# Two Helices Against a DUF4268 Surface: A Case Study in Side-Chain Fit

The target is a DUF4268 domain-containing protein from Comamonadaceae, possibly shown here as a single domain of a longer protein.

Target sequence: MPTPRNVAKHFWNNQANAHNQWDVLGEDEKIAWVVKLANQGVFSASSAPDPTEYKHFFGKAKDALRGGRDAWAVQSTGEKVAVALVLNKPEWLQEMGYSLAEAIDRAGSQWVAMMTRIERDLRDLSA

Starting binder, 64 residues: MKFSEYVRRNTEQDAKFIKRVFKKLKALAKDEESNDIKFIEALNKIILFIKMYRVIIEKAKKEQ

In silico complex, binder last:
């Protein structure tokens, strides 16, 4: 798969004139472009989420969404942190004594990657 | 503890975290051989941090 940087470089060079090629951009400008393209969905995910992990996380997030703090409070530490993040409940992180940084590290890259989709799927249940 | 105090107590740790993740993102963006999985993982952490930090700051402002 092409790297995000190479995709962004190609996209920029197709838009830029000869005097504003990718290689003359500062590194912060290059990163800003890559982030912008990622937010626009230009980069495809390289793999689907693990279905077992997705189902587990979605179920825990749904339990807490429907049952509130009491349903959340009985979950494991890792689950509580991840669910607080995906449901936008920083007061639950405060209750656990977790900083935002600690919470993101505890949730782990795999579950963090699922949060946008889980949040959307939960919102669709409420519709 | 007030939510504004929670924010103040964690500011240095959270700033170091986001700086570290952004440094990793920049390194991955320079590496033409890296796969996009690790880059997207770093990006997802930054997006989540910004989203949640905004919620945290808004909540802290309402306490004042």
């Amino acid at each position: 798969m092409p790297t995000p940087r190479n995709v962004a470089k190609h996209f920029w060079n197709n838009q830029a004139n000869a005097h504003n090629q990718w290689d003359v951009l500062g590194e912060d400008e290059k990163i800003a472009w890559v982030v912008k393209l990622a937010n626009q969905g230009v980069f495809s995910a390289s793999s689907a989420p693990d279905p077992t992990e997705y189902k587990h996380f979605f179920g825990k997030a749904k339990d807490a969404l429907r049952g509130g703090r009491d349903a959340w409070a009985v979950q494991s530490t890792g689950e509580k942190v991840a669910v607080a993040l995906v449901l936008n409940k920083p007061e639950w992180l405060q209750e656990m004594g977790y900083s935002l940084a600690e919470a993101i590290d505890r949730a782990g890259s795999q579950w963090v990657a699922m949060m946008t989709r889980i949040e959307r799927d939960l919102r669709d249940l409420s519709a | 503890m007030k939510f504004s105090e929670y924010v103040r107590r964690n500011t240095e740790q959270d700033a170091k975290f986001i700086k570290r993740v952004f440094k990793k993102l920049k390194a991955l963006a320079k590496d033409e051989e890296s796969n996009d999985i690790k880059f997207i993982e770093a990006l997802n952490k930054i997006i989540l941090f910004i989203k949640m930090y905004r919620v945290i700051i808004e909540k802290a402002k309402k306490e004042q």

Every structure here is a computed model, and every verdict on binding is a prediction drawn from how the modelled interface was scored; nothing was measured.

## Where both helices meet the target's S99–I104 stretch

Round 1 tested F49W on the starting design. F49 sits in the binder's second helix, where its ring lay against the target's L100 and I104, two hydrophobic residues on a target helix. The replacement was predicted to be harmful, and the starting design remained the running best. W49 still rested on L100 and I104, and elsewhere the binder's K59 formed a salt bridge with the target's E91. Since the local contacts survived, they do not explain the loss; the greater bulk of tryptophan may have suited this spot less well.

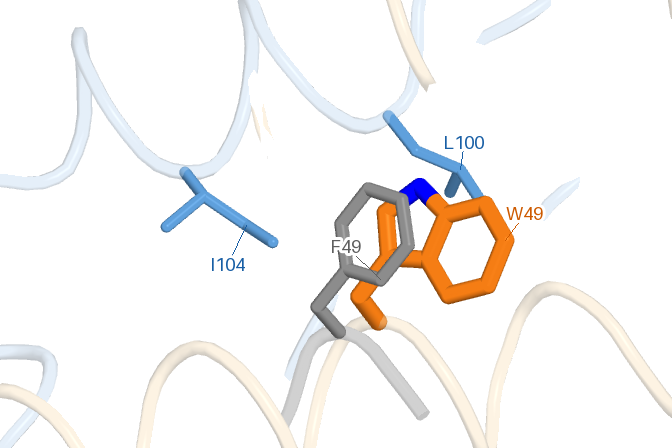
F49W beside the target's L100 and I104, with the old side chain gray, the new one orange and the target's residues blue. Throughout, dashed lines are the polar contacts of just the one model drawn; only those that persist from model to model count as bonds in the text.

Round 2 tested N10D, again on the starting design. N10, in the binder's first helix, lay against S99 in a target loop. With aspartate there, the modelled interface deteriorated sharply, and the running best was unchanged. D10 kept its contact with S99, but the binder's Q13 lost its hydrogen bond to the target's E102, while Y53 and I56 came away from L100. A likely reason is charge: asparagine is neutral, whereas aspartate brings a negative charge towards a surface that already carries the acidic E102.

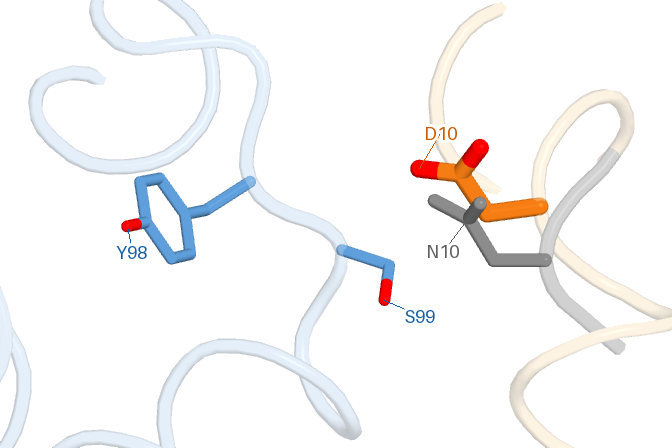
N10D near the target's Y98 and S99.

Round 3 tested L48G. L48, in the binder's second helix, packed against four hydrophobic target residues: L85, I104, V112 and M115. The replacement was predicted to be strongly deleterious, and the starting design was kept. G48 made only slight contact with I104 and M115. N44 gained a contact with A113, and K51 a hydrogen bond to the backbone of L85, but neither made up the difference. Glycine has no side chain to cover a greasy patch, which probably accounts for much of the loss.

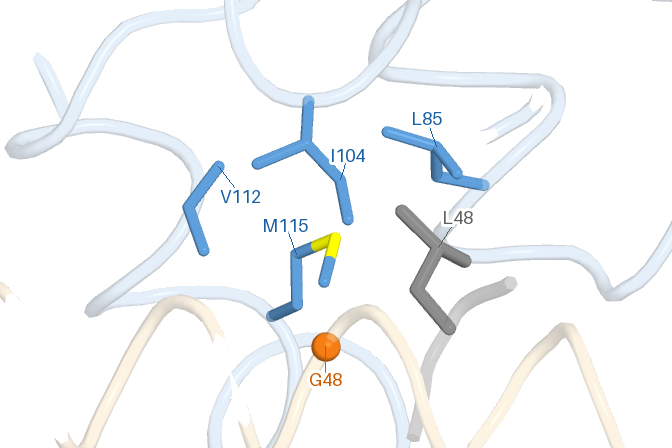
L48G among the target's L85, I104, V112 and M115.

## The end of helix 1 beside the target's R5

Round 4 tested A29G. A29 lies in the binder's first helix, and its backbone made a hydrogen bond to the target's R5. This replacement was predicted to be neutral, so the starting design stayed in place. G29 kept the same backbone hydrogen bond. Nearby, the binder's L25 and F39 came to rest on I31 and K26 on E27, while D36 left P4. Because the bond to R5 uses the backbone, removing alanine's small methyl group need not have disturbed it.

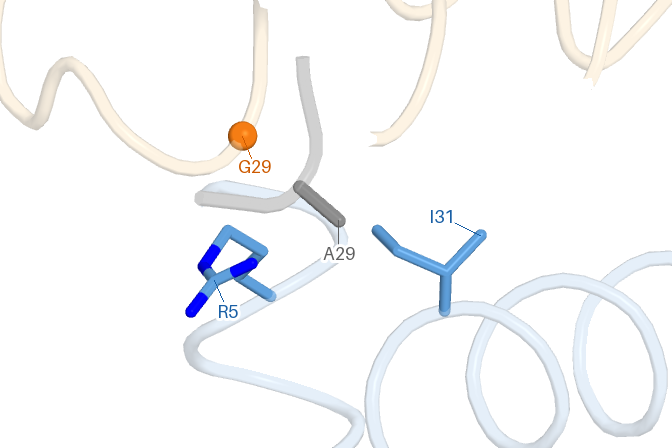
A29G near the target's R5 and I31.

## Helix 2 beside the target's L100 and S109

Round 5 tested M52V. M52, in the binder's second helix, reached across the target's L85, N88, P90 and L100. The replacement was predicted to be helpful, and the M52V design became the running best. V52 kept only the packing on L100, so a count of neighbours would not have foretold the gain. Valine is shorter and more compact than methionine, and may simply fit this position with less strain.

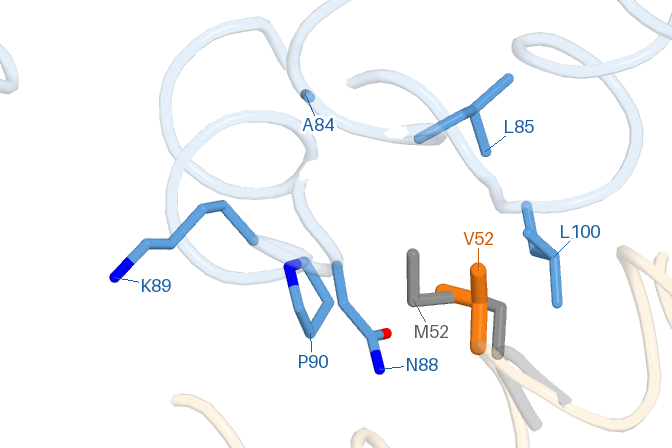
M52V among the target's A84, L85, N88, K89, P90 and L100.

Round 6 tested V52L on that new running best, at the same position, where V52 rested on L100. The modelled interface deteriorated, and valine was retained. L52 touched N88 as well as L100, but the whole binder shifted: D14 lost its contact with L100, and V55 its contact with N88. As with methionine, the larger side chain scored below valine, which fits the idea that space here is limited.

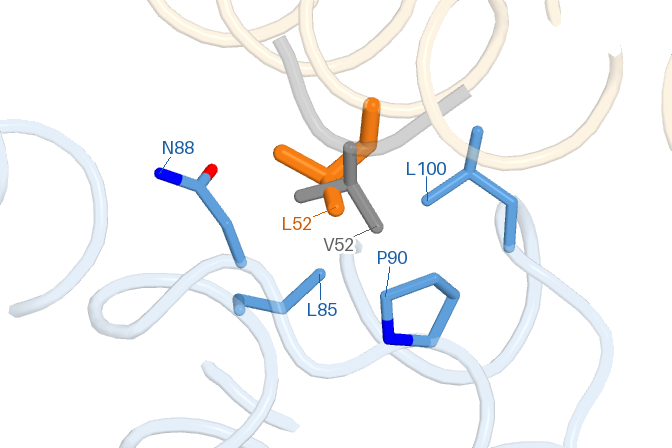
V52L beside the target's L85, N88, P90 and L100.

Round 7 tested E41L. E41, in the binder's second helix, lay against S109 on a target helix. The replacement was predicted to be deleterious, and the M52V design was kept. L41 still packed on S109. Elsewhere F3 gained E91 and V52 gained P90, while Y6 lost L93 and D14 lost L100. Trading a charged side chain for a greasy one beside a polar serine is a plausible cause, though the contacts at this position hardly changed.

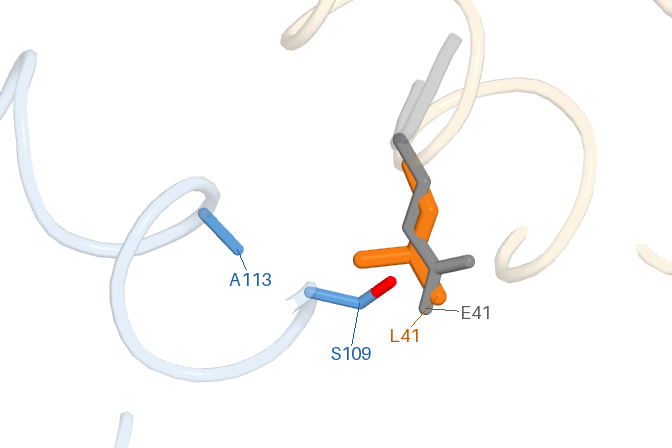
E41L near the target's S109 and A113.

## Both helices across the broad contact surface

Round 8 tested F3N/Y6P/E33D/E41G together. In the first helix, F3 packed on the target's P90 and Q94, while Y6 touched L93, Q94 and Y98 and its side chain hydrogen-bonded to the backbone of Y98. E33, in the loop between the helices, had no lasting target contact, and E41 lay on S109. The set was predicted to be strongly harmful, and the running best stood. The model could not place this variant reliably, so no new contacts can be read. Proline tends to break helices, which makes Y6P a reasonable suspect, but the four effects cannot be separated.

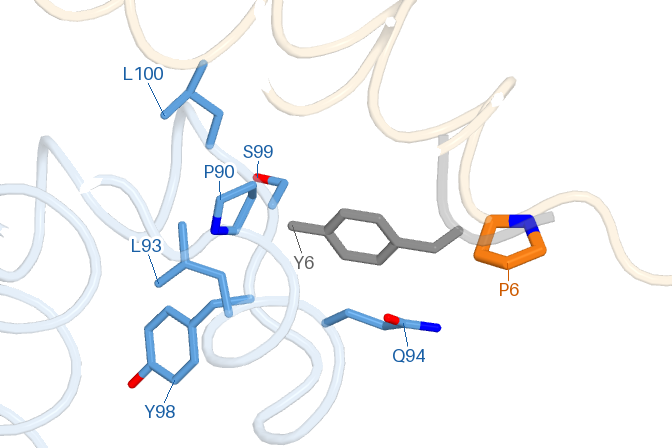
Y6P laid onto the earlier design's pose, near the target's P90, L93, Q94, Y98, S99 and L100.

Round 9 tested F17Y/D31F/L48E/Y53D. F17, in the first helix, packed on the target's A101 and I104; D31, in the loop, only grazed R5. In the second helix, L48 covered L85, I104, V112 and M115, and Y53 lay on L100. The modelled interface deteriorated sharply, and the M52V design was kept. Again no trustworthy placement emerged. Two of the replacements set acidic side chains against hydrophobic target residues, a poor match in polarity that probably contributed, although the set does not show how much each one cost.

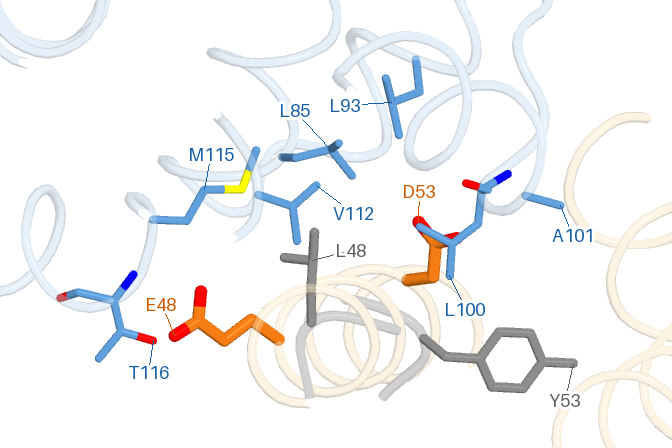
L48E and Y53D laid onto the earlier design's pose, near the target's L85, L93, L100, A101, V112, M115 and T116.

## The charged rim and the target's N-terminal segment

Round 10 tested R20N/K26L/K30Q/E32H. In the first helix, R20 made slight contact with the target's D105, K26 formed a salt bridge with D28 and packed on I31, and K30 lay on E27. In the loop, E32 packed on R5 and paired with K9. Together the replacements were predicted to be neutral, and the running best did not change. N20 had no lasting contact, L26 kept I31, Q30 only brushed R5, and H32 packed on R5 and hydrogen-bonded to it. These rim charges may contribute little in the model, though gains and losses within the set could also have cancelled.

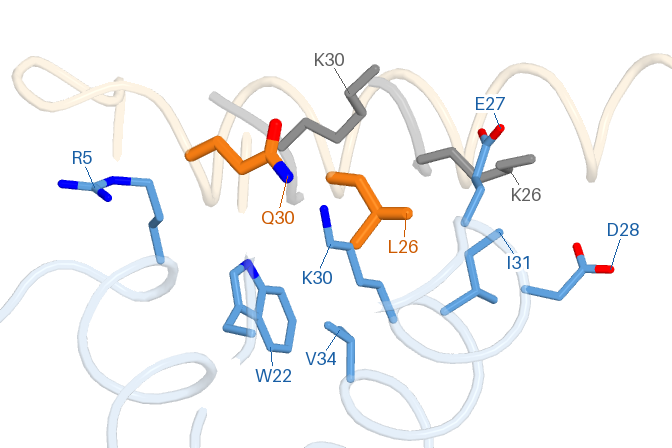
K26L and K30Q near the target's R5, W22, E27, D28, K30, I31 and V34.

Round 11 tested K2E/D36N/N44L/V55Y. K2, in the binder's opening loop, barely reached the target's Q94. The other three sit in the second helix: D36 on T3 and P4, N44 lightly against V112 and A113, and V55 on N88 and P90. The set was predicted to be strongly deleterious, and the M52V design remained. E2 still grazed Q94, N36 lost its contacts, L44 packed on A113, and Y55 stayed on N88 and P90. D14 lost L100. The contacts do not single out a culprit; tyrosine's extra size at position 55 is one possibility.

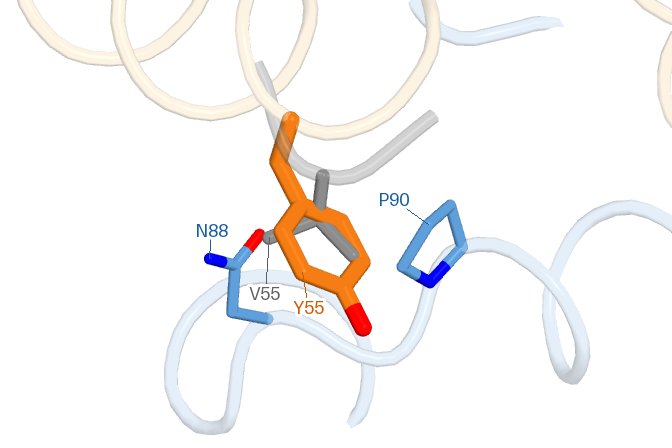
V55Y beside the target's N88 and P90.

Round 12 tested D36W alone. D36, at the start of the binder's second helix, lay against T3 and P4 near the target's N-terminus. The replacement was predicted to be harmless but no improvement, so the running best was retained. W36 packed on P4, F43 and S46 and hydrogen-bonded to S46. Even these added contacts left the prediction level, which suggests that this edge has little influence on the modelled interface.

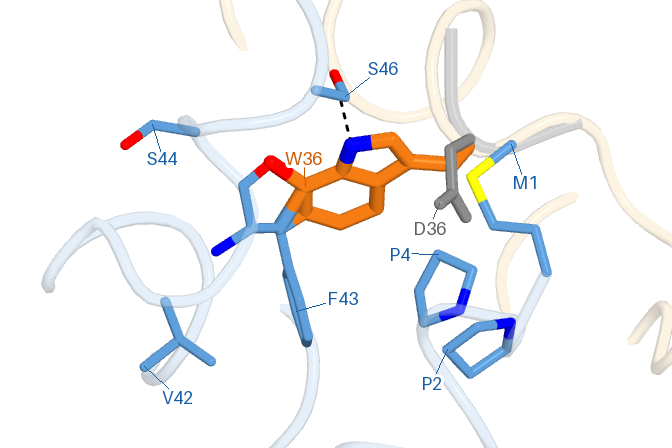
D36W among the target's M1, P2, P4, V42, F43, S44 and S46.

## The polar edge and the facing ridge of helix 2

Round 13 tested Y6F/Q13V/A29G/S34N. In the first helix, Y6 packed on the target's L93, Q94 and Y98 and hydrogen-bonded to the backbone of Y98; Q13 hydrogen-bonded to S99 and E102; and A29 packed on I31, with its backbone bonded to R5. S34, in the loop, barely met T3. The modelled interface deteriorated, and the M52V design stayed. F6 packed on P90, L93 and Q94 but lost Y98, while V13 and N34 had no lasting contact and G29 only grazed R5. Phenylalanine lacks tyrosine's hydroxyl and valine has no polar group, so lost hydrogen bonding probably mattered, without showing which replacement cost more.

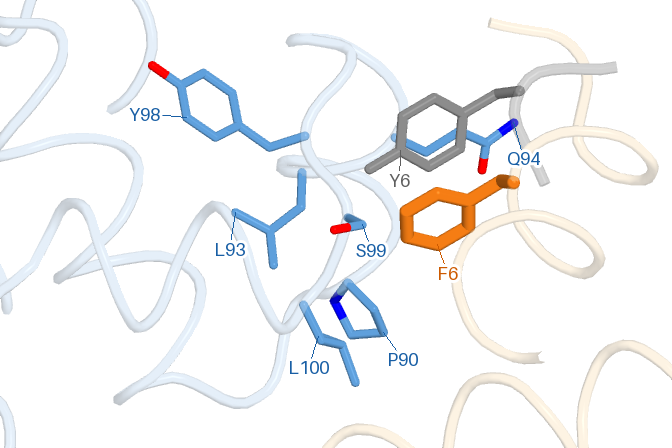
Y6F near the target's P90, L93, Q94, Y98, S99 and L100.

Round 14 tested Y53V alone. Y53, in the binder's second helix, packed on the target's L100. The replacement was predicted to be strongly harmful, and tyrosine was kept. V53 scarcely reached L100, and the binder settled into a shifted pose: M1 gained P90, E91 and Q94, while F3 lost Q94, Y6 lost Y98 and Q13 lost its hydrogen bond to S99. Valine is much smaller than tyrosine and has no aromatic ring, so it probably left L100 poorly covered.

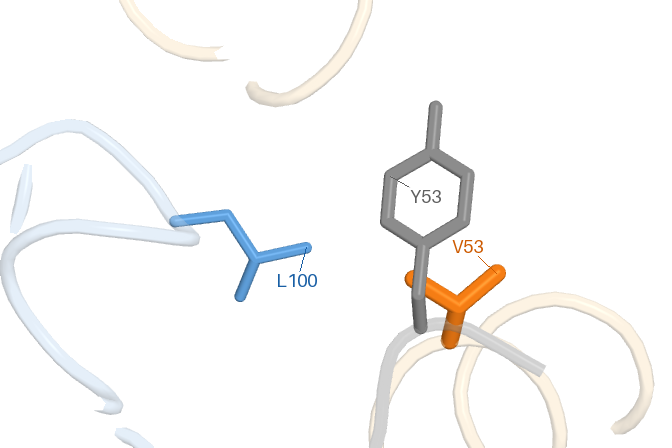
Y53V at the target's L100, with the old binder laid onto the new pose.

Round 15 tested Q13M/R20F/S34G/L48F. Q13 hydrogen-bonded to the target's S99 and E102, R20 lightly touched D105, S34 grazed T3, and L48 packed on L85, I104, V112 and M115. The set was predicted to be strongly deleterious, and the running best held. The variant had no dependable modelled placement, so its contacts are unknown. Phenylalanine's bulk at position 48 and the loss of polar groups at positions 13 and 20 are all possible causes that this set cannot separate.

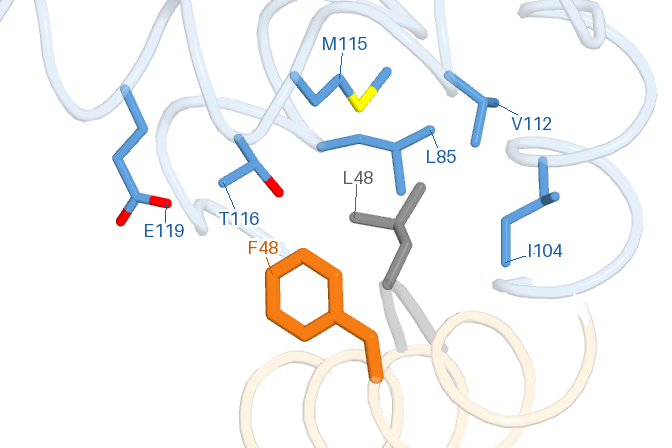
L48F laid onto the earlier design's pose, near the target's L85, I104, V112, M115, T116 and E119.

Round 16 tested Y6V/A29S/I47V/V55E. Y6 packed on the target's L93, Q94 and Y98 and bonded to the backbone of Y98; A29 lay on I31, with its backbone bonded to R5; I47, in the second helix, barely touched N39; and V55 packed on N88 and P90. The modelled interface deteriorated sharply, and the M52V design was kept. Once more the placement was too uncertain to read. The set removed an aromatic ring at position 6 and put a charge at position 55 where a greasy side chain had met proline; either could have hurt.

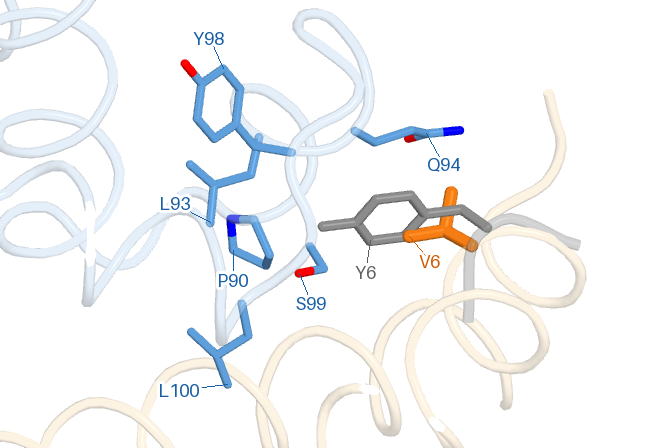
Y6V laid onto the earlier design's pose, near the target's P90, L93, Q94, Y98, S99 and L100.

Round 17 tested Q13K/D31S/N44S/L48V. Q13 hydrogen-bonded to the target's S99 and E102, D31 brushed R5, N44 lightly touched V112 and A113, and L48 covered L85, I104, V112 and M115. The set was predicted to be beneficial, and this design became the running best. K13 formed a salt bridge with E102, S44 packed on V112 and A113, and V48 kept all four of leucine's contacts, while S31 touched nothing lastingly. K51 also gained a hydrogen bond to N88 and packing on E119. Opposite charges at K13 and E102 offer a natural partial explanation, but the gain belongs to the set.

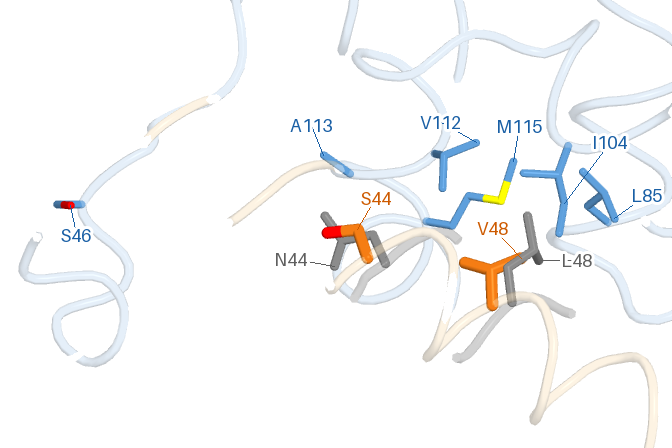
L48V and N44S among the target's S46, L85, I104, V112, A113 and M115.

The overall best is therefore the round 17 design, which differs from the start by Q13K, D31S, N44S, L48V and M52V. It was predicted to be better than the starting binder.

Final binder: MKFSEYVRRNTEKDAKFIKRVFKKLKALAKSEESNDIKFIEALSKIIVFIKVYRVIIEKAKKEQ

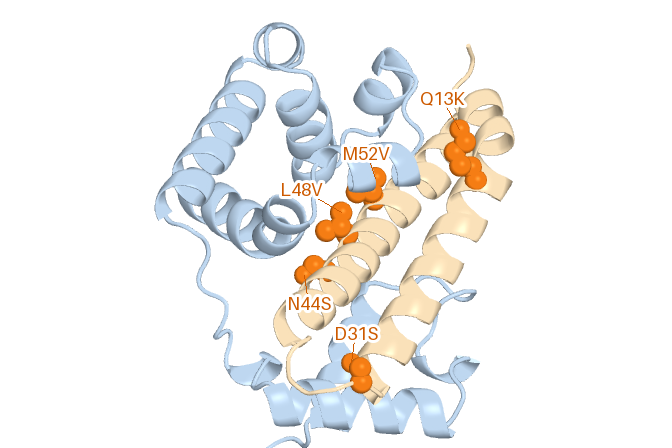
The whole final complex, with the target pale blue, the binder pale orange and the side chains that differ from the start shown as orange spheres.

## What this target wants from a binder

The predictions favor a second helix that lays hydrophobic side chains along the target's L85, P90, L100, I104, V112 and M115. Position 48 wants a branched aliphatic residue: glycine failed alone, and glutamate and phenylalanine failed within sets. Valine arrived in a successful set, so its advantage over leucine is unproven. Position 52 favors valine over both methionine and leucine, each compared directly. Position 49 favors phenylalanine over tryptophan, and position 53 needs tyrosine rather than valine. Valine at position 55 is the safer choice, since tyrosine and glutamate appeared only in failing sets.

On the first helix, the predictions favor a neutral asparagine at position 10, not aspartate. Tyrosine at position 6 looks valuable, because every set that replaced it did worse, though none isolated it. Position 13 appears to want a polar or positively charged partner for the target's E102; lysine was tested only in company. Glutamate at position 41 is preferred to leucine.

The rim is more forgiving. A29G and D36W each changed little alone, as did the joint replacement of positions 20, 26, 30 and 32. The main things to avoid are acids near E102 or against the hydrophobic strip, gaps opposite L100 and I104, and the assumption that a larger side chain or an extra contact must help.